Designing a minibinder against a DUF695 domain-containing protein

The target is a DUF695 domain-containing protein from Bacteroidota.

Target sequence: MNQEKYAVDIDNTTQVYEFVSVGSKGAIQKLVQYTPLDENREFFNLGFGDKDPVSGKLNDLTVTNNGDTQKILATVADTVLHFTARYPDVWVFATGSTPARTRLYRMGITNHLNEIENKFEVLGLTNDGWQSFETGINYEAFLVKRKS

Starting binder sequence: MEEEIEEIIETLSIYQQRALYAALYQAAKGGPEDLKEFVQKSPFLKELYKRLREVLEENGKKVPEDFIE

Computed backbone of the complex, before any changes:
Amino acid sequence: MNQEKYAVDIDNTTQVYEFVSVGSKGAIQKLVQYTPLDENREFFNLGFGDKDPVSGKLNDLTVTNNGDTQKILATVADTVLHFTARYPDVWVFATGSTPARTRLYRMGITNHLNEIENKFEVLGLTNDGWQSFETGINYEAFLVKRKS
Amino acid sequence: MEEEIEEIIETLSIYQQRALYAALYQAAKGGPEDLKEFVQKSPFLKELYKRLREVLEENGKKVPEDFIE
Repeated sequence: MNQEKYAVDIDNTTQVYEFVSVGSKGAIQKLVQYTPLDENREFFNLGFGDKDPVSGKLNDLTVTNNGDTQKILATVADTVLHFTARYPDVWVFATGSTPARTRLYRMGITNHLNEIENKFEVLGLTNDGWQSFETGINYEAFLVKRKS
Repeated sequence: MEEEIEEIIETLSIYQQRALYAALYQAAKGGPEDLKEFVQKSPFLKELYKRLREVLEENGKKVPEDFIE
């Protein structure tokens, strides 16, 4: 299944992905950033948002609607595939900066679930703990890891 | 370690800090076995968990009583 997505620029560590969203609000620089959460680099945080024009750092507190949400979600999903192909034995943790952003991640996982299920264990966090991802459930956070 | 932990926390909104804290708590309490083992074995994740708890409590957020060993 082909999904329209943006071309990404990748840093030399395969942890920072940059692309430009082009739409109704013009050109907006976007950043997907994988940051290690443990000393052995086996557990990473996925950060996504706008690239701050002054600092160059990730700003995920703003939601810019360029009319391209599906293209953006497909692009972010593609970075997960790329990152985990380079680092196949890691957990990737994702949550949005707001509940609304977390629901966008749920939408992105749902839209690609057929492709994801064969290659990844996908978990969602509820008040009762981690469970296998199911469509139609609100989750607080997500974890993904390639199946061995 | 301490500087790296502060950098992580600074990049997260309060919502993300709460979600990460809950993620670590639930993983240690009853998550998938490889994740539970991983969280329980990592000194860095234990310290991150403790620091997240402190930050959340300083901001008046309720946190679980349990602690990652």

All structures here are computed, and every effect on binding is a prediction that no experiment has tested.

What happens with F44W and L45F, in the binder's fourth helix? Both original residues touch target Leu37 and Asp38, while Phe44 also reaches target Glu39 and Leu45 reaches target Phe43.

Prediction: The variant scores below the start, which remains the working design. Binder Trp44 adds a hydrogen bond to the target's Leu37 backbone, but Phe45 has no steady contact. That lost packing may outweigh the new bond.

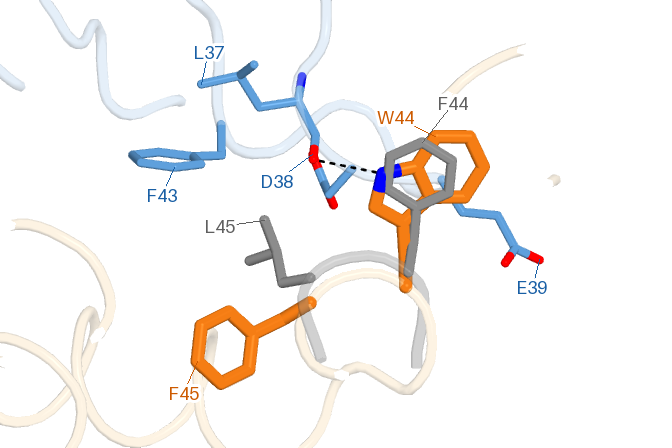
F44W and L45F beside target Leu37, Asp38, Glu39 and Phe43, with old side chains gray, new ones orange and target residues blue. Only one of the repeated predictions is pictured each time, with dashes for its possible hydrogen bonds; the text counts only contacts that most of the models share.

How does F38L fare? In the binder's third helix, Phe38 lies against target Asp38, Glu42 and Phe43.

Prediction: It scores far above the start and becomes the working design. Leucine keeps the contacts with target Asp38 and Glu42, while binder Leu35 now meets target Phe43, and binder Pro32 and Asp34 engage target Trp91. The smaller side chain probably lets its neighbors settle closer.

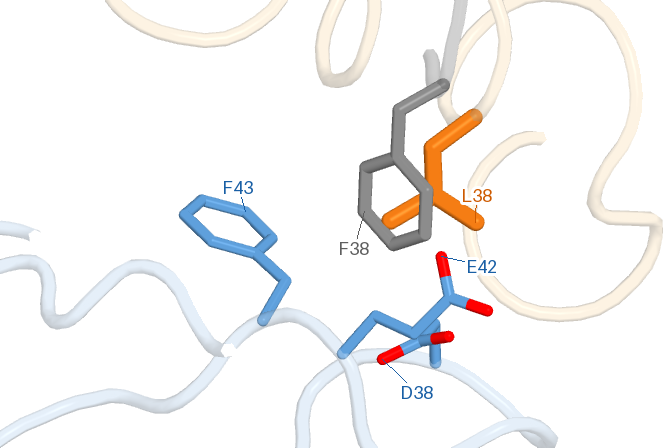
F38L with target Asp38, Glu42 and Phe43.

What does A23F do in the second helix? Binder Ala23 rests on target Phe93 and Trp130, and its backbone hydrogen-bonds to that tryptophan.

Prediction: This variant scores far below the working design. The ring reaches target Phe43 and Leu143 too, but binder Leu24 and Leu35 lose Phe43, and binder Ala19 loses target Thr95. The bulk seems to wedge the surfaces apart.

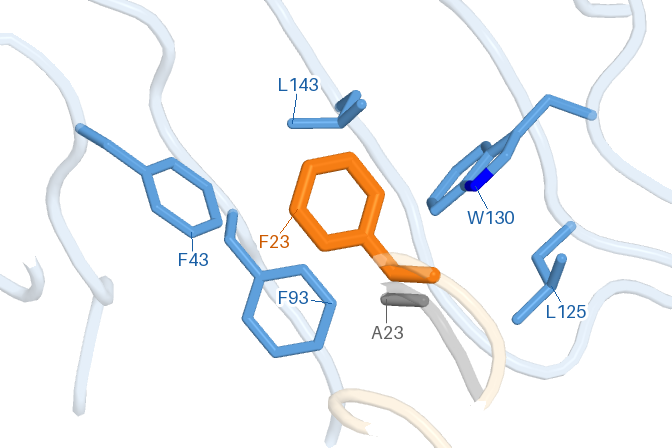
A23F among target Phe43, Phe93, Leu125, Trp130 and Leu143.

What about Q16E with A27L? Binder Gln16 lies along target Thr95, Gly96 and Ser97 and hydrogen-bonds to the Thr95 backbone, while binder Ala27 only grazes target Trp130.

Prediction: The pair scores about level with the working design and is not kept. Glu16 loses the hydrogen bond and sits near the like-charged target Asp60, while Leu27 nestles against target Phe43 and Trp130. A polar loss and a hydrophobic gain may cancel.

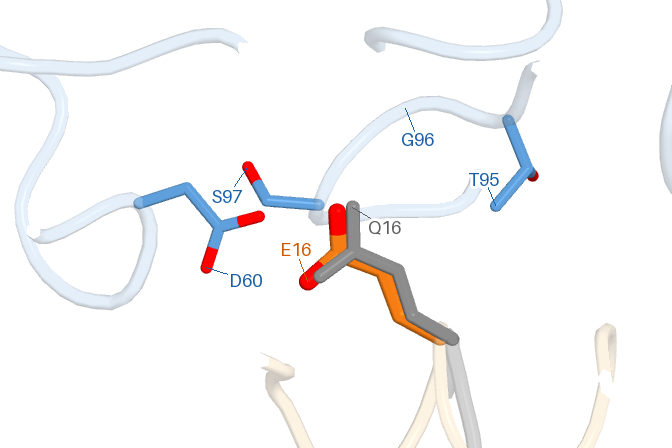
Q16E near target Asp60, Thr95, Gly96 and Ser97.

What follows from D34E? Binder Asp34, in the third helix, leans on and hydrogen-bonds to target Trp91, and forms a salt bridge with target Lys145.

Prediction: The variant scores about the same, so Asp34 stays. Glutamate preserves both the hydrogen bond and the salt bridge, suggesting that either length of acidic side chain fits.

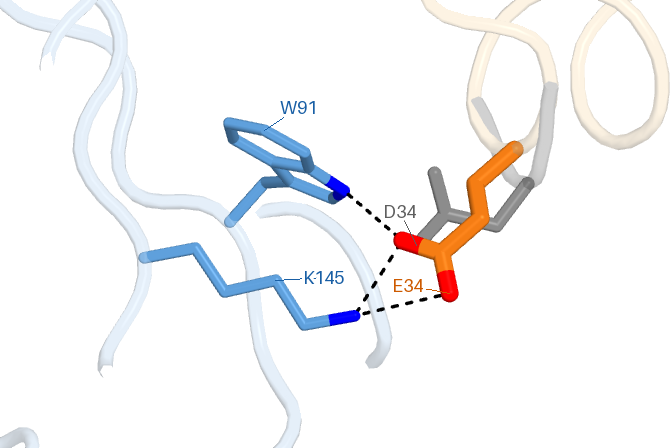
D34E with target Trp91 and Lys145.

How do R18E and L20A fare in the second helix? Binder Arg18 brushes target Glu140, and binder Leu20 sits against target Phe93.

Prediction: Together they score far below the working design. Ala20 still touches Phe93, Glu18 has no stable partner, and binder Leu48 loses a contact with target Leu37. Less buried hydrophobic surface could be responsible, as could a negative charge near target Glu140.

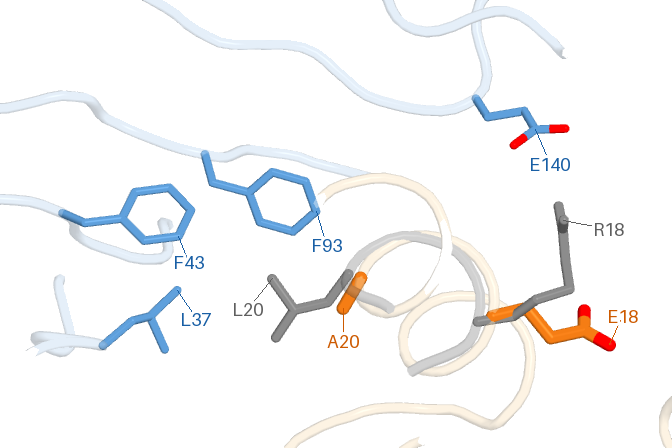
L20A and R18E with target Leu37, Phe43, Phe93 and Glu140.

What is the effect of Q26I? Binder Gln26, also in the second helix, contacts target Leu125 and Gly129.

Prediction: Isoleucine scores far below the working design's glutamine. It keeps both contacts and adds target Trp130, while binder Phe44 loses target Asp38. These small shifts do not explain so large a drop.

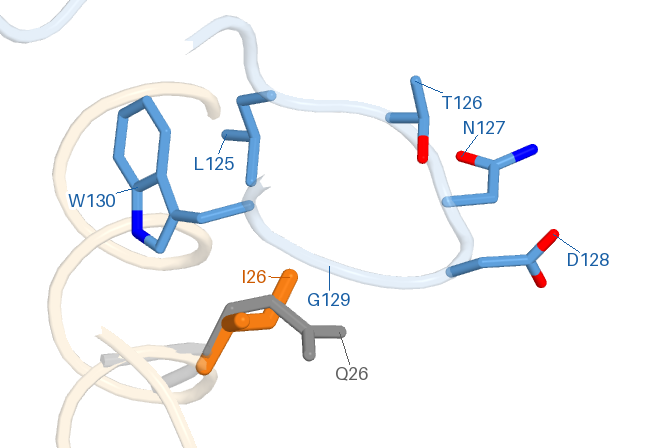
Q26I beside the target stretch from Leu125 to Trp130.

What does L38Y bring? Binder Leu38 rests against target Asp38 and Glu42.

Prediction: The variant scores below the working design. Tyrosine gains a hydrogen bond to target Asp38, but binder Leu35 loses target Phe43 and binder Leu48 loses target Leu37. As with the original phenylalanine, an aromatic ring here appears to hinder neighboring packing.

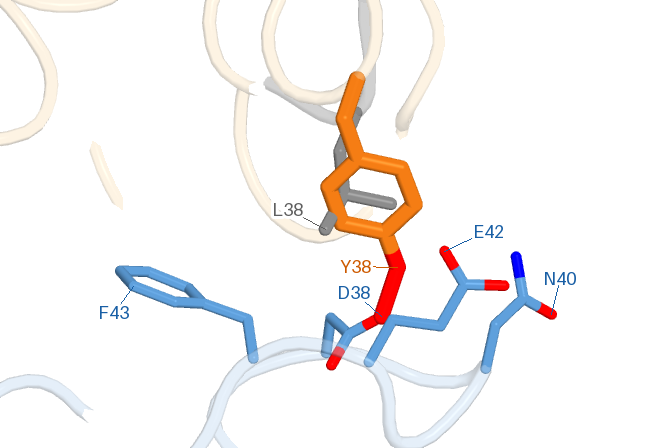
L38Y with target Asp38, Asn40, Glu42 and Phe43.

What happens when S13L joins A19K? Binder Ser13, in a loop, hydrogen-bonds to the backbone of target Ser97, and binder Ala19 touches target Thr95.

Prediction: This pair scores far below the working design. Lys19 forms a salt bridge with target Glu140, Leu13 trades Ser97 for target Leu61, and binder Gln16 loses its hold on target Thr95 and Gly96. Either larger side chain might push the binder off this target loop.

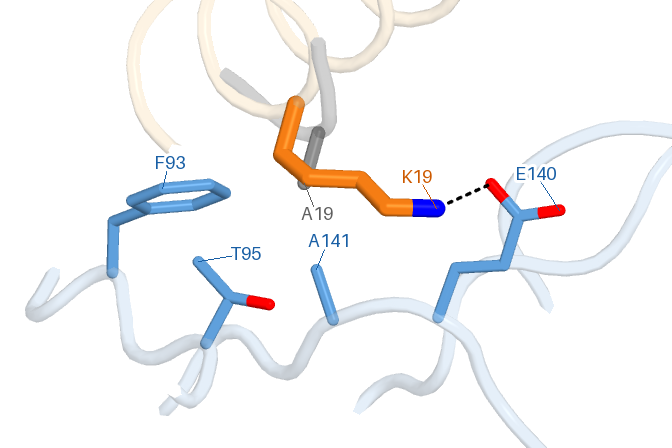
A19K near target Phe93, Thr95, Glu140 and Ala141.

How does Q16N with L48Q compare? Binder Gln16 spans target Thr95 to Ser97, while binder Leu48, in the fourth helix, touches target Leu37.

Prediction: It scores below the working design. The shorter Asn16 reaches only Thr95, without the hydrogen bond, and Gln48 makes no lasting contact. Binder Ile8, Phe44 and Leu45 all leave target Leu37, although binder Ile5 moves onto it. The cost could arise at either site.

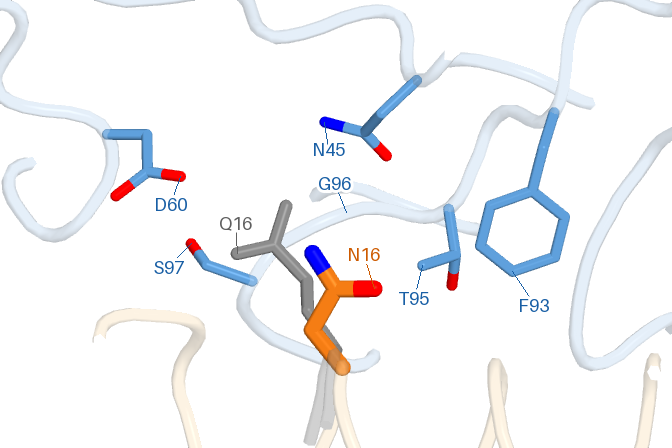
Q16N with target Asp60, Thr95, Gly96 and Ser97.

What about R18N alone? Binder Arg18 makes only glancing contact with target Glu140.

Prediction: The variant scores on a par with the working design, and Arg18 is retained. Asn18 has no steady partner. The arginine thus seems dispensable, which hints that the earlier drop with R18E and L20A comes from shrinking Leu20 or adding a negative charge.

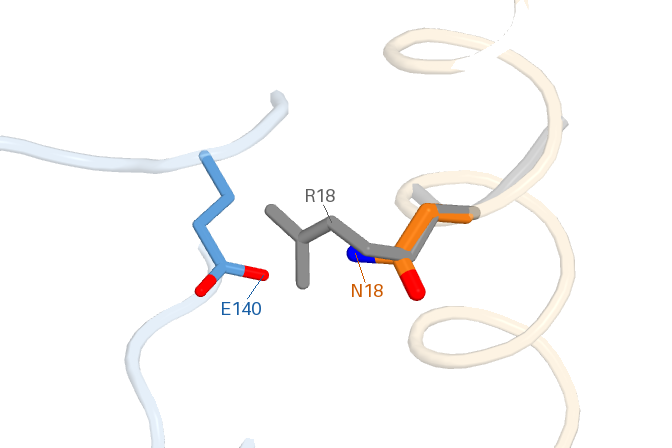
R18N beside target Glu140.

What do I8T and L20D do together? Binder Ile8, in the first helix, contacts target Leu37, and binder Leu20 contacts target Phe93.

Prediction: They score far below the working design. The binder cannot be placed reliably on the target, so its new contacts are unknown. Both substitutions make hydrophobic positions polar, and burying an aspartate beside an aromatic ring would probably be especially costly.

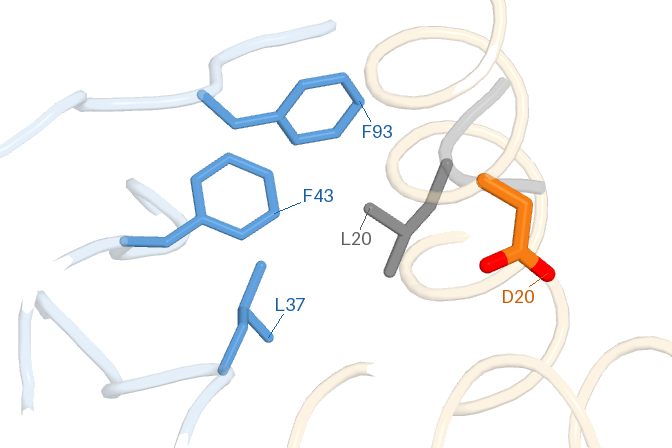
L20D laid onto the working design's pose, with target Leu37, Phe43 and Phe93.

How do Y15R and F44M fare? Binder Tyr15, in the second helix, lies on target Ser97, Thr98 and Pro99, and binder Phe44 on target Leu37, Asp38 and Glu39.

Prediction: The pair scores above the working design, and both substitutions are carried forward. Arg15 forms a salt bridge with target Glu140 and hydrogen bonds to target Thr95, Thr102 and the Gly96 backbone. Met44 keeps the old packing and adds a bond from its backbone to Glu39, while binder Gln16 gains a hydrogen bond to target Asp60. The polar network is a plausible reason, though neither substitution is tested alone.

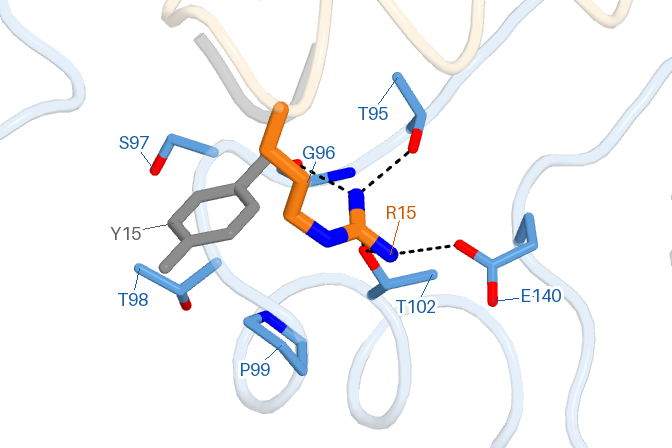
Y15R with target Thr95 through Pro99, Thr102 and Glu140.

What comes of Q16L with L20M? Binder Gln16 now hydrogen-bonds to target Asp60 and the Thr95 backbone, and binder Leu20 still meets target Phe93.

Prediction: This variant scores far below the working design. Met20 extends to target Leu37 and Asn45, but Leu16 can make neither hydrogen bond, and binder Arg15 loses its own to Thr95. Disruption of the polar network is a likely cause, although methionine may contribute.

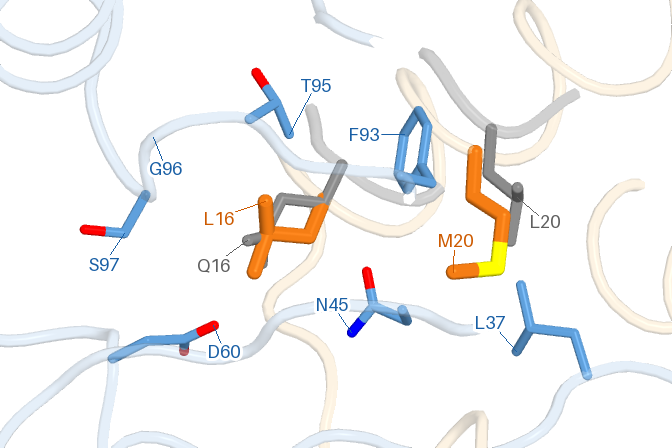
Q16L and L20M with target Leu37, Asn45, Asp60, Phe93 and Thr95 through Ser97.

What is the effect of E37R and K41R? Binder Glu37 and Lys41, in the third helix, have no steady contact with the target.

Prediction: The variant scores about the same and is set aside. Neither arginine finds a lasting partner, which probably explains why even a charge reversal matters little.

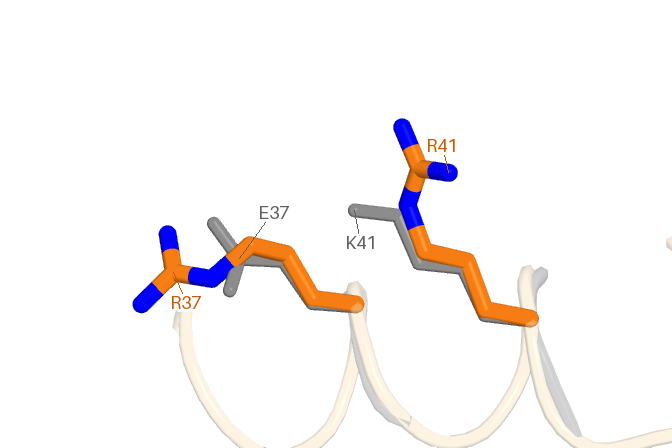
E37R and K41R on the binder, with no target residue close enough to draw.

And if K41R comes with A22S instead? Binder Lys41 lacks a regular partner, and binder Ala22 just skims target Leu125.

Prediction: This pair scores roughly level, leaving the working design unchanged. Ser22 remains marginal, while Arg41 now forms a salt bridge with target Glu42. Since that bridge appears in only one of the K41R variants, it may be too loose to help.

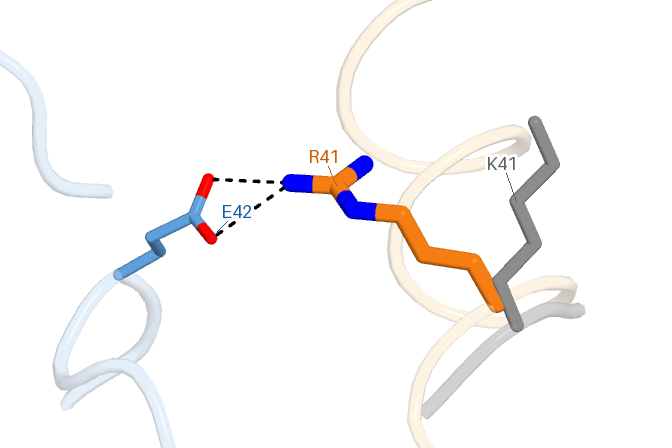
K41R beside target Glu42.

What happens with A23G and P32H? Binder Ala23 sits on target Phe93 and Trp130, and binder Pro32, in a loop, touches target Trp91 and Leu123.

Prediction: The variant scores about even with the working design and is not adopted. Gly23 keeps its backbone bond but loses its packing. His32 holds proline's contacts and adds a hydrogen bond to target Glu121, while binder Asp34 lets go of Trp91. Gains and losses plausibly balance.

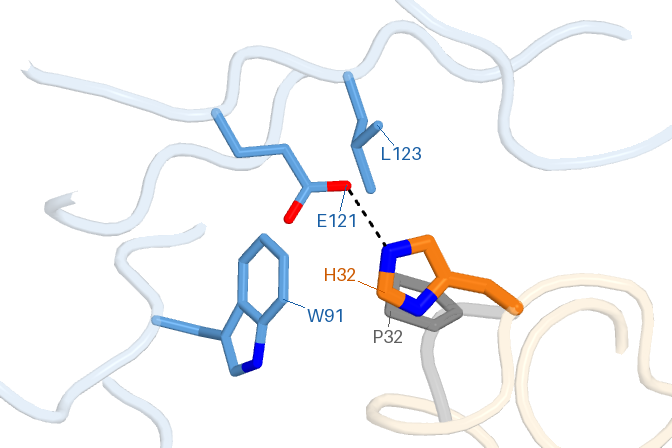
P32H with target Trp91, Glu121 and Leu123.

The best design overall carries F38L, Y15R and F44M. It scores far above the start, and its interface is predicted with confidence.

Final binder sequence: MEEEIEEIIETLSIRQQRALYAALYQAAKGGPEDLKELVQKSPMLKELYKRLREVLEENGKKVPEDFIE

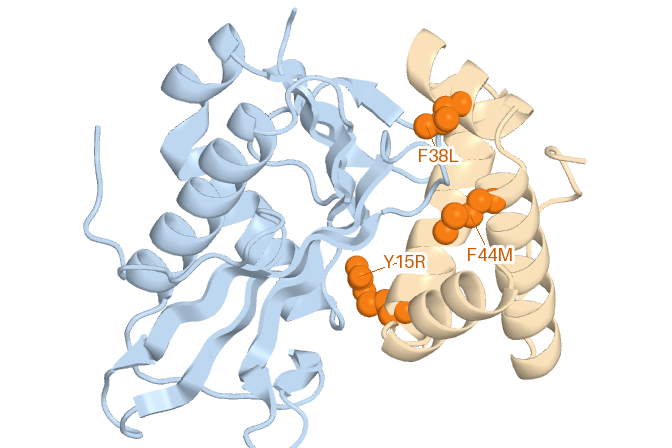
The whole final complex, with the target pale blue, the binder pale orange and the side chains that differ from the start as orange spheres.

The predictions favor a closely fitted hydrophobic center. Binder Ile8, Met44, Leu45 and Leu48 gather around target Leu37, binder Leu24, Leu35 and Leu45 cover target Phe43, and binder Leu20 and Ala23 meet target Phe93. Size matters as well as hydrophobicity: single substitutions favor leucine over phenylalanine or tyrosine at binder position 38, and alanine over phenylalanine at 23.

Around that center, the favored side chains are polar. Binder Ser13, Arg15 and Gln16 hydrogen-bond to the target loop from Thr95 to Ser97, with Arg15 also pairing with target Glu140, although the evidence for these positions comes from paired substitutions. Either acid at binder position 34 suits target Lys145, and glutamine is much preferred to isoleucine at 26. Binder positions 22, 37 and 41 tolerate the changes tried.

The predictions argue against bulk that displaces neighbors, polar residues on the hydrophobic patch, and hydrophobic replacements for the residues that bond to the target loop. A new hydrogen bond or salt bridge is not enough by itself to improve predicted binding, so each is best weighed against what the rest of the interface gives up.